Side-chain requirements of a nanobody directed at an actinomycete HAD domain protein

The target was a HAD domain-containing protein from Actinomycetes, with the sequence: MRPLLFLDVDGTLIPFGPTHPAAPGPDRIDRRITHRLAALPCALVWATTWTDPNRDLCPHLSWPPLPTTPFPDPTPAQLAEDRWFGLHWKTRALSTRAASSPFAWLDDELTTRDRDWLQHHHPAPTLLIRVDSARGVGSTELHALECWCAGVSRPPAAAPPAD

The starting nanobody, numbered sequentially like the target, was: QVQLQESGGGLVQAGGSLRLSCAASGRTFGIDELGWFRQAPGKEREFVATVDVKTGDKVYADFVKGRFTLSRDNAKNMVYLQMNSLKPEDTAVYYCGALQIIFDDNIYTFTVYWGQGTQVTVSS

Folding the sequences together gives this model.
Amino acid sequence: MRPLLFLDVDGTLIPFGPTHPAAPGPDRIDRRITHRLAALPCALVWATTWTDPNRDLCPHLSWPPLPTTPFPDPTPAQLAEDRWFGLHWKTRALSTRAASSPFAWLDDELTTRDRDWLQHHHPAPTLLIRVDSARGVGSTELHALECWCAGVSRPPAAAPPAD
Amino acid sequence: QVQLQESGGGLVQAGGSLRLSCAASGRTFGIDELGWFRQAPGKEREFVATVDVKTGDKVYADFVKGRFTLSRDNAKNMVYLQMNSLKPEDTAVYYCGALQIIFDDNIYTFTVYWGQGTQVTVSS
Repeated sequence: MRPLLFLDVDGTLIPFGPTHPAAPGPDRIDRRITHRLAALPCALVWATTWTDPNRDLCPHLSWPPLPTTPFPDPTPAQLAEDRWFGLHWKTRALSTRAASSPFAWLDDELTTRDRDWLQHHHPAPTLLIRVDSARGVGSTELHALECWCAGVSRPPAAAPPAD
Repeated sequence: QVQLQESGGGLVQAGGSLRLSCAASGRTFGIDELGWFRQAPGKEREFVATVDVKTGDKVYADFVKGRFTLSRDNAKNMVYLQMNSLKPEDTAVYYCGALQIIFDDNIYTFTVYWGQGTQVTVSS
């Protein structure tokens, strides 16, 4: 299965920190980083509340349009479970969107509760990388993604020798 | 902080009923929700039913399908789970829980307090 990479925008691709002058949001994106993201051996998918990231961001990045993630209103039972387990509101929807595929997720709002829940509830490997929202995604995060994508894309080890 | 003690578990035949009780004591002010969760051997703890303390609004897991009813006695600091039409797959340890939500300095903090659990075993 080809792994997915879910991309948040605010606080992830567009940093909030004071080291960025008052440029418009898309102009604060580090194009060296987004070029490396586009080169990953994974399928990029928007995981953002922006209405139309393909119209408003992809031209700035020189990216083709990407698939998006729907975030349907959760049922009352899902909301209760999310509150009691301390899950990010995207966590369930991303697992559903990925189905049986391995996935990575970059977001500045992740916690260990999201990781632990996915480890037990998602049927394939996941990698969650919490981004420092002041700096946005950088080389450290990309290195982790490159290693993870390579490892997940390898075929499973050969079956044990026959008895 | 709040302390929770479950009771009322036991062994019951399929189709039977049990009523679980949870006594809340200690610091009960500031609790936002009360609820029941369950955990079968080798599985994760799963949501059963919750109630919002202020509104009385209740939420049930889909598998309940009207078989369980959550109720409260505020004067006694008790919460109950009436379980009817029990099935073998309902066999689990049932936990009472209390959720506290604090909004301070523009940060939400979610704290859950759990009881020790009570065993429910449904034989076929």

All structures and changes in binding described here were predicted by computation, and none was checked by experiment.

The first mutant combined Q100E and I107K in the binder's CDR3, where neither original residue had a stable contact with the target. Together they presumably made the binder superior to the starting design, and this mutant became the reference, the best design so far and the basis for further mutations. E100 and K107 also stayed clear of the target, so the contacts did not explain the gain.

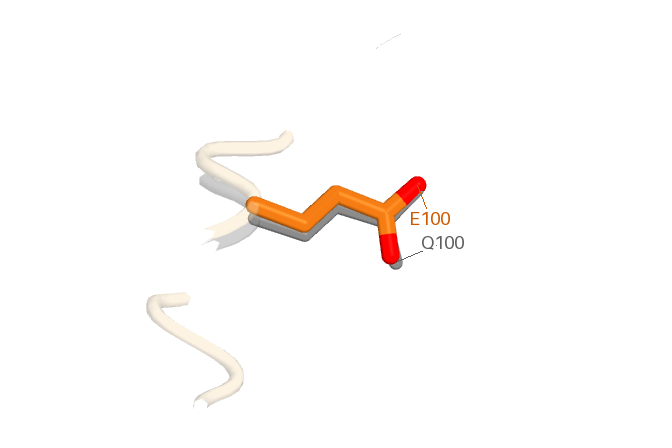
Q100E, with no target residue near enough to draw; close-ups show old side chains in gray, new ones in orange and target residues in blue. These views use one predicted model apiece and draw its polar contacts as dashes; a bond that most other predictions lack is treated as absent in the text.

E33P altered a CDR1 glutamate that formed a salt bridge with target R83 and both hydrogen-bonded to and packed against target W84. The mutant was expected to bind far less avidly than the reference. No reliable binding pose emerged. Proline has neither the charge nor the hydrogen-bonding side chain of glutamate, and it may also have strained the backbone.

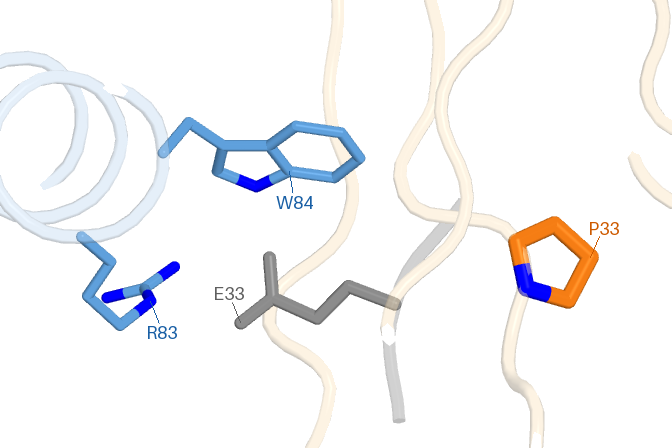
E33P, overlaid on the reference pose, with target R83 and W84.

E33A replaced the same glutamate and was paired with T50W in CDR2, where the threonine had packed against target W84. Predicted binding became much worse, and the complex could not be modelled with confidence. Alanine cannot pair with R83, and tryptophan may have been too large for the space beside W84, but the two effects could not be separated.

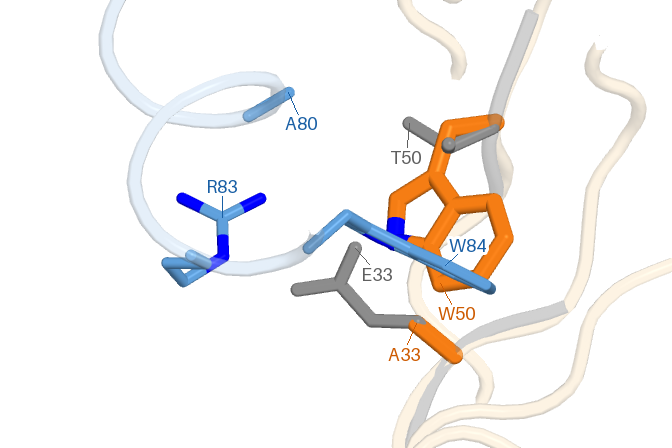
T50W and E33A, overlaid on the reference pose, with target A80, R83 and W84.

L34N in CDR1 and G97Y in CDR3 changed two residues that only grazed target W84. Compared with the reference, this mutant was computed to be far worse. It had no dependable pose. A tyrosine in place of glycine may have crowded W84, or the loss of leucine may have unsettled the binder's fold.

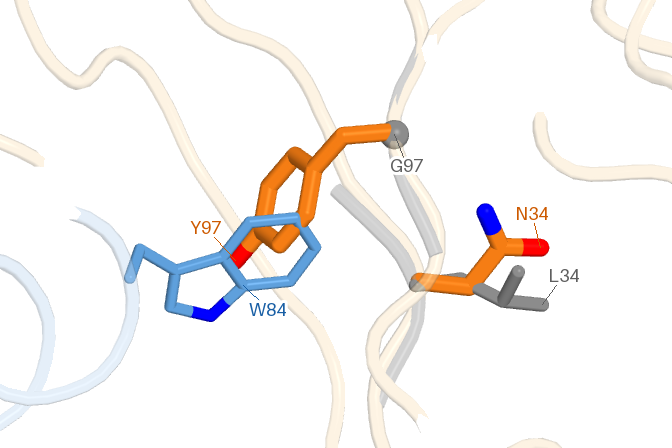
G97Y and L34N, overlaid on the reference pose, with target W84.

E33Q exchanged the binder's partner for target R83 and W84 for its neutral amide. Predicted affinity stood far below that of the reference, and no convincing complex was obtained. Glutamine keeps roughly the size of glutamate and can still form hydrogen bonds, so this single mutation suggested that the negative charge facing R83 was itself important.

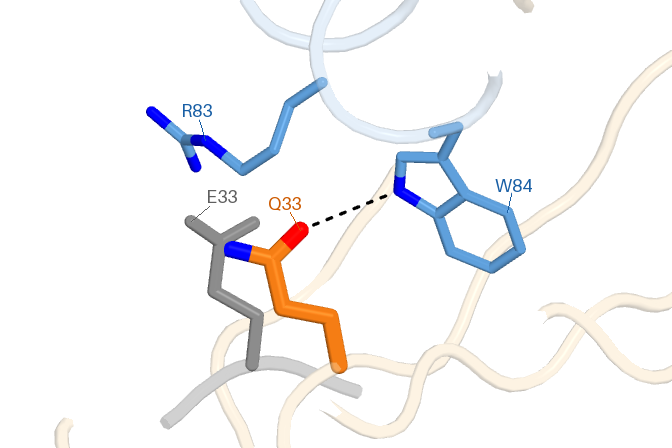
E33Q with target R83 and W84.

G35R introduced a long, charged side chain at a CDR1 glycine lying at the edge of contact with target W84. It presumably made the binder greatly inferior to the reference. The mutant could not be placed reliably on the target. The glycine probably contributed by leaving room for the tryptophan ring, room that an arginine would take up.

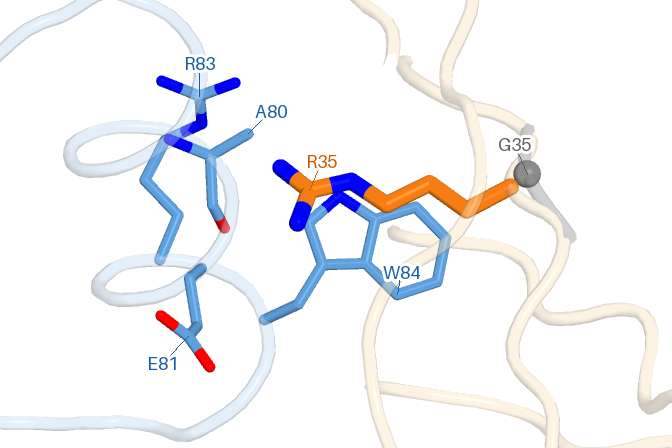
G35R, overlaid on the reference pose, with target A80, E81, R83 and W84.

L34Y was combined with D52I in CDR2. The leucine had brushed target W84, while the aspartate had no persistent target contact. This mutant was expected to bind more avidly than the reference and took its place. Y34 still only brushed W84, and I52 lightly touched target R83. Elsewhere, binder T50 gained a hydrogen bond to W84 and binder L99 began to pack against R83. The benefit may therefore have been indirect, through better seating of neighbouring residues, and could not be assigned to either mutation alone.

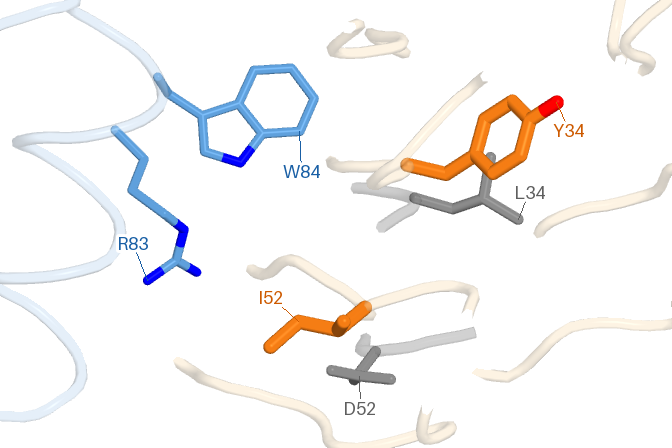
L34Y and D52I with target R83 and W84.

L99W enlarged the CDR3 leucine that now packed against both R83 and W84 of the target. Modelled binding fell sharply, and no trustworthy pose remained. Although tryptophan offers more hydrophobic surface, its rigid double ring probably did not fit a space that suited leucine.

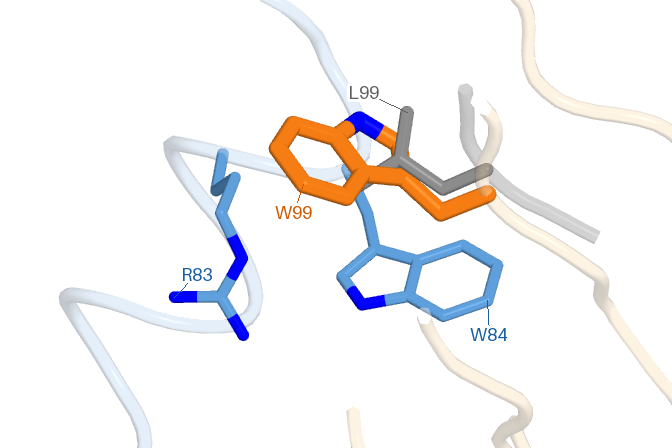
L99W with target R83 and W84.

E33L put a hydrophobic residue in place of the glutamate that engaged target R83 and W84. It came with F110Q in CDR3, where the phenylalanine had packed against R83 and made a backbone hydrogen bond to target R113. Set against the reference, the pair was predicted to be far worse, with no credible binding arrangement. Losing the charge at position 33 could have been enough, as with E33Q, which left the effect of F110Q unknown.

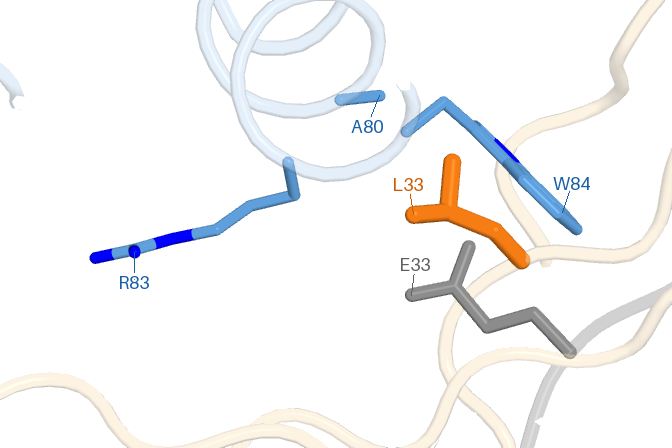
E33L with target A80, R83 and W84.

G97R changed, on its own, the CDR3 glycine that skimmed target W84. The computed affinity lay far below that of the reference, and the binder found no well-defined position on the target. As at G35, a slight contact did not imply spare space. Crowding near W84 would account for both this result and that of the mutant containing G97Y.

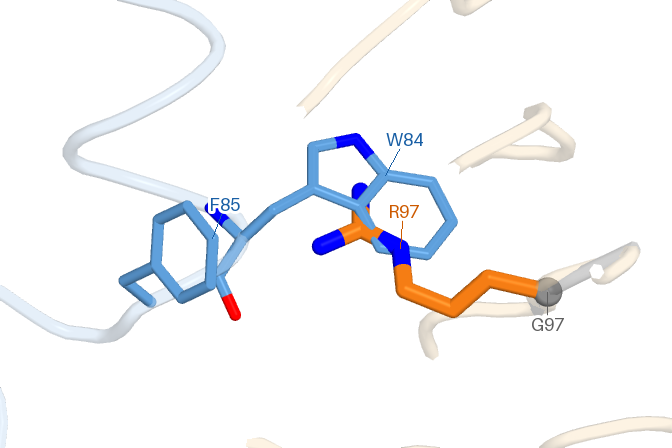
G97R, overlaid on the reference pose, with target W84 and F85.

I52E and V59F both lay in CDR2, where the isoleucine had lightly touched target R83 and the valine had packed against target P76 and A77. The pair presumably left the binder much inferior to the reference. E52 formed a salt bridge with R83, binder E44 gained a hydrogen bond to target H120, and F59 packed against P76 and A80 rather than P76 and A77. However, the T50 hydrogen bond to W84 and the F110 backbone bond to R113 were lost. Either mutation may have shifted the binder, and the added salt bridge apparently did not compensate.

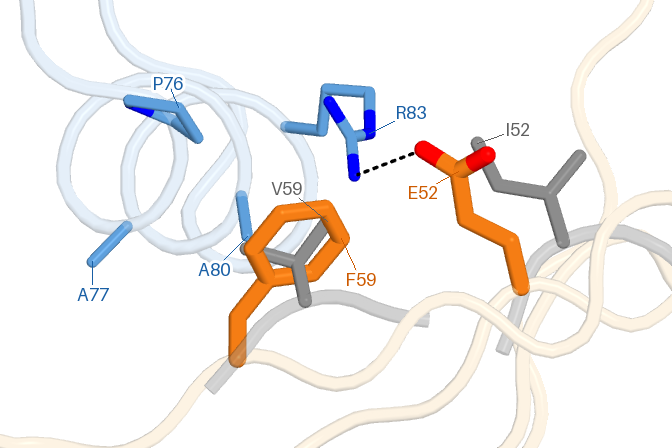
V59F and I52E with target P76, A77, A80 and R83.

T50F and G97M replaced the threonine that hydrogen-bonded to and packed against target W84 and the glycine at that residue's edge. The mutant was expected to bind far less avidly than the reference. Its pose could not be established. Phenylalanine removed the hydroxyl group and both mutations added bulk around W84, so either could have been responsible.

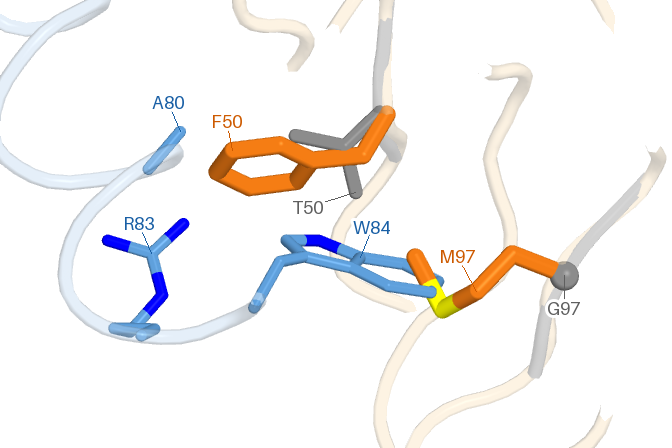
T50F and G97M, overlaid on the reference pose, with target A80, R83 and W84.

T50S and L99I were conservative changes to the threonine bonded to target W84 and the leucine packed against target R83 and W84. Predicted binding became much worse. I99 retained both packing partners, but S50 made only glancing contact with A80, R83 and W84 and lacked the hydrogen bond. The F110 backbone bond to R113 also disappeared. The site seemed sensitive to exact shape, whether to threonine's methyl group, leucine's branching or both.

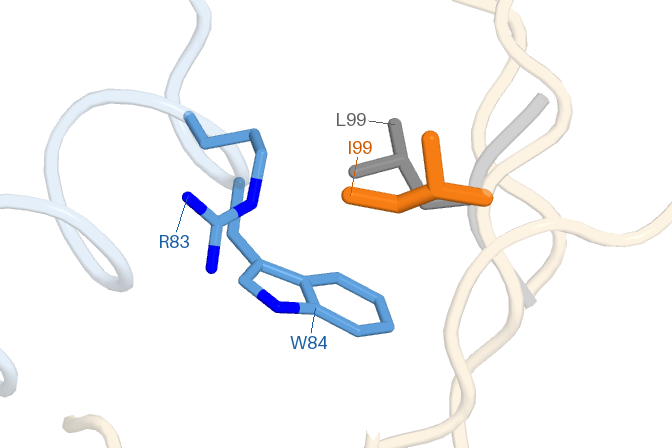
L99I with target R83 and W84.

L99E placed a carboxylate where the leucine had rested against target R83 and W84. Relative to the reference, it was computed to be far worse, and it yielded no reliable complex. A nearby arginine might seem to invite an acid, but this position probably served as a nonpolar packing surface, where a charge would be costly to shield from water.

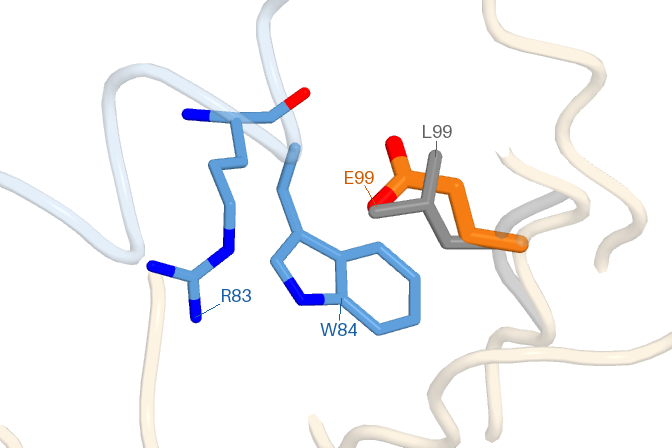
L99E, overlaid on the reference pose, with target R83 and W84.

I31T changed a CDR1 residue with no lasting target contact. Predicted affinity stood about level with that of the reference, and the mutation was not retained. T31 likewise stayed out of the interface, which probably explained why a smaller, more polar side chain mattered little.

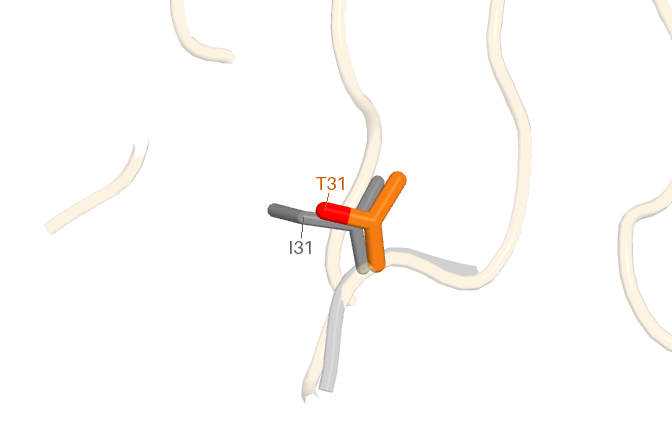
I31T, with no target residue near enough to draw.

F110R replaced the CDR3 phenylalanine that packed against target R83 and bonded through the backbone to target R113. It presumably made the binder superior to the reference, and it was carried forward. R110 hydrogen-bonded to the backbone of W84 and packed against G86 and R113. Binder T50 stopped packing against W84 but kept its hydrogen bond. The long arginine side chain could reach a backbone acceptor that phenylalanine cannot bond to, and this apparently outweighed the lost contacts and the nearby positive charge of R113.

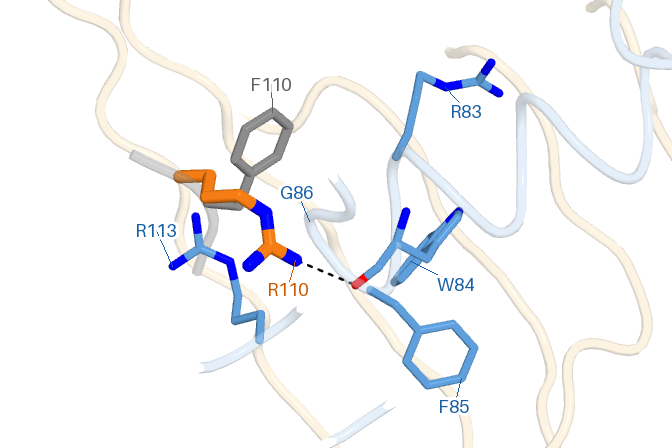
F110R with target R83, W84, F85, G86 and R113.

Y34E and V59W changed the tyrosine that brushed target W84 and the valine packed against target P76 and A77. The mutant was expected to bind far less avidly than the reference. E34 still brushed W84, whereas W59 contacted only P76. Both aromatic replacements at position 59 had thus lost A77, suggesting a poor fit against that helix, though neither was tested alone and the new charge at position 34 may also have been harmful.

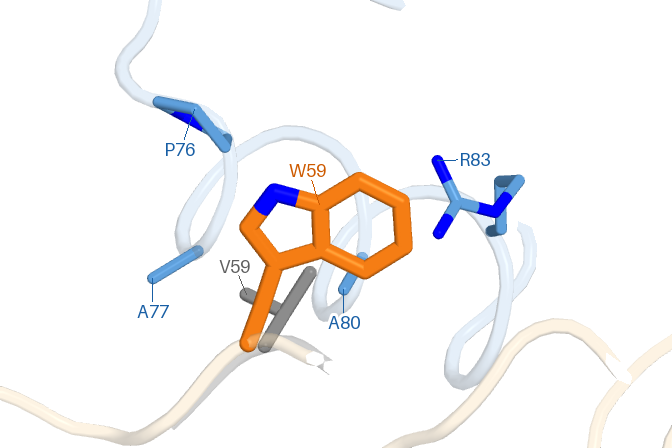
V59W with target P76, A77, A80 and R83.

The best design overall carried L34Y, D52I, Q100E, I107K and F110R. It was predicted to bind far better than the starting nanobody, although its interface was modelled with only moderate confidence.

Its sequence was: QVQLQESGGGLVQAGGSLRLSCAASGRTFGIDEYGWFRQAPGKEREFVATVIVKTGDKVYADFVKGRFTLSRDNAKNMVYLQMNSLKPEDTAVYYCGALEIIFDDNKYTRTVYWGQGTQVTVSS

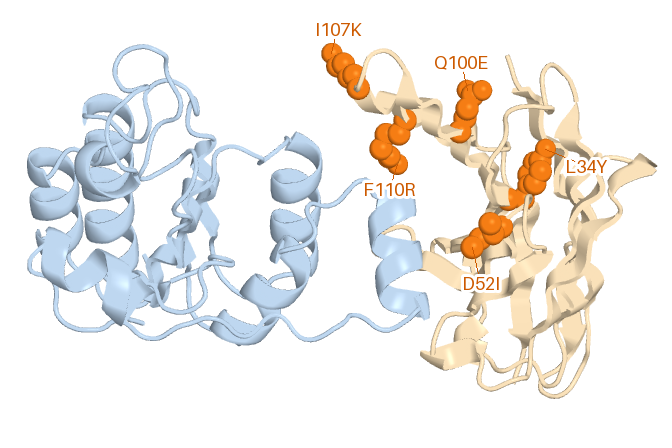
The final complex, with the target in pale blue, the binder in pale orange and side chains that differ from the start as orange spheres.

Taken together, the predictions favored a binder fitted closely around the target's helical residues R83 and W84. The preferred side chains were glutamate at binder position 33 to pair with R83 and bond to W84, threonine at 50 to bond to W84, leucine at 99 to pack against both, and arginine at 110 to reach the W84 backbone. Binder F37, V112 and W114 completed the hydrophobic surround of W84. On the flanks, F47 lay against target A77, A80 and E81, a compact V59 against P76 and A77, and E44 against H120 and H121. Of these supporting positions, only 59 was varied. Tyrosine at 34 with isoleucine at 52, and glutamate at 100 with lysine at 107, were supported only as pairs.

The predictions argued against removing the charge at position 33, putting large side chains in place of G35 or G97, and adding bulk or charge at 99. Less certainly, since the mutations came in pairs, they disfavored replacing T50, an acid at 34 or 52, and an aromatic residue at 59. Above all, they favored leaving room for W84 and preserving the polar contacts around it.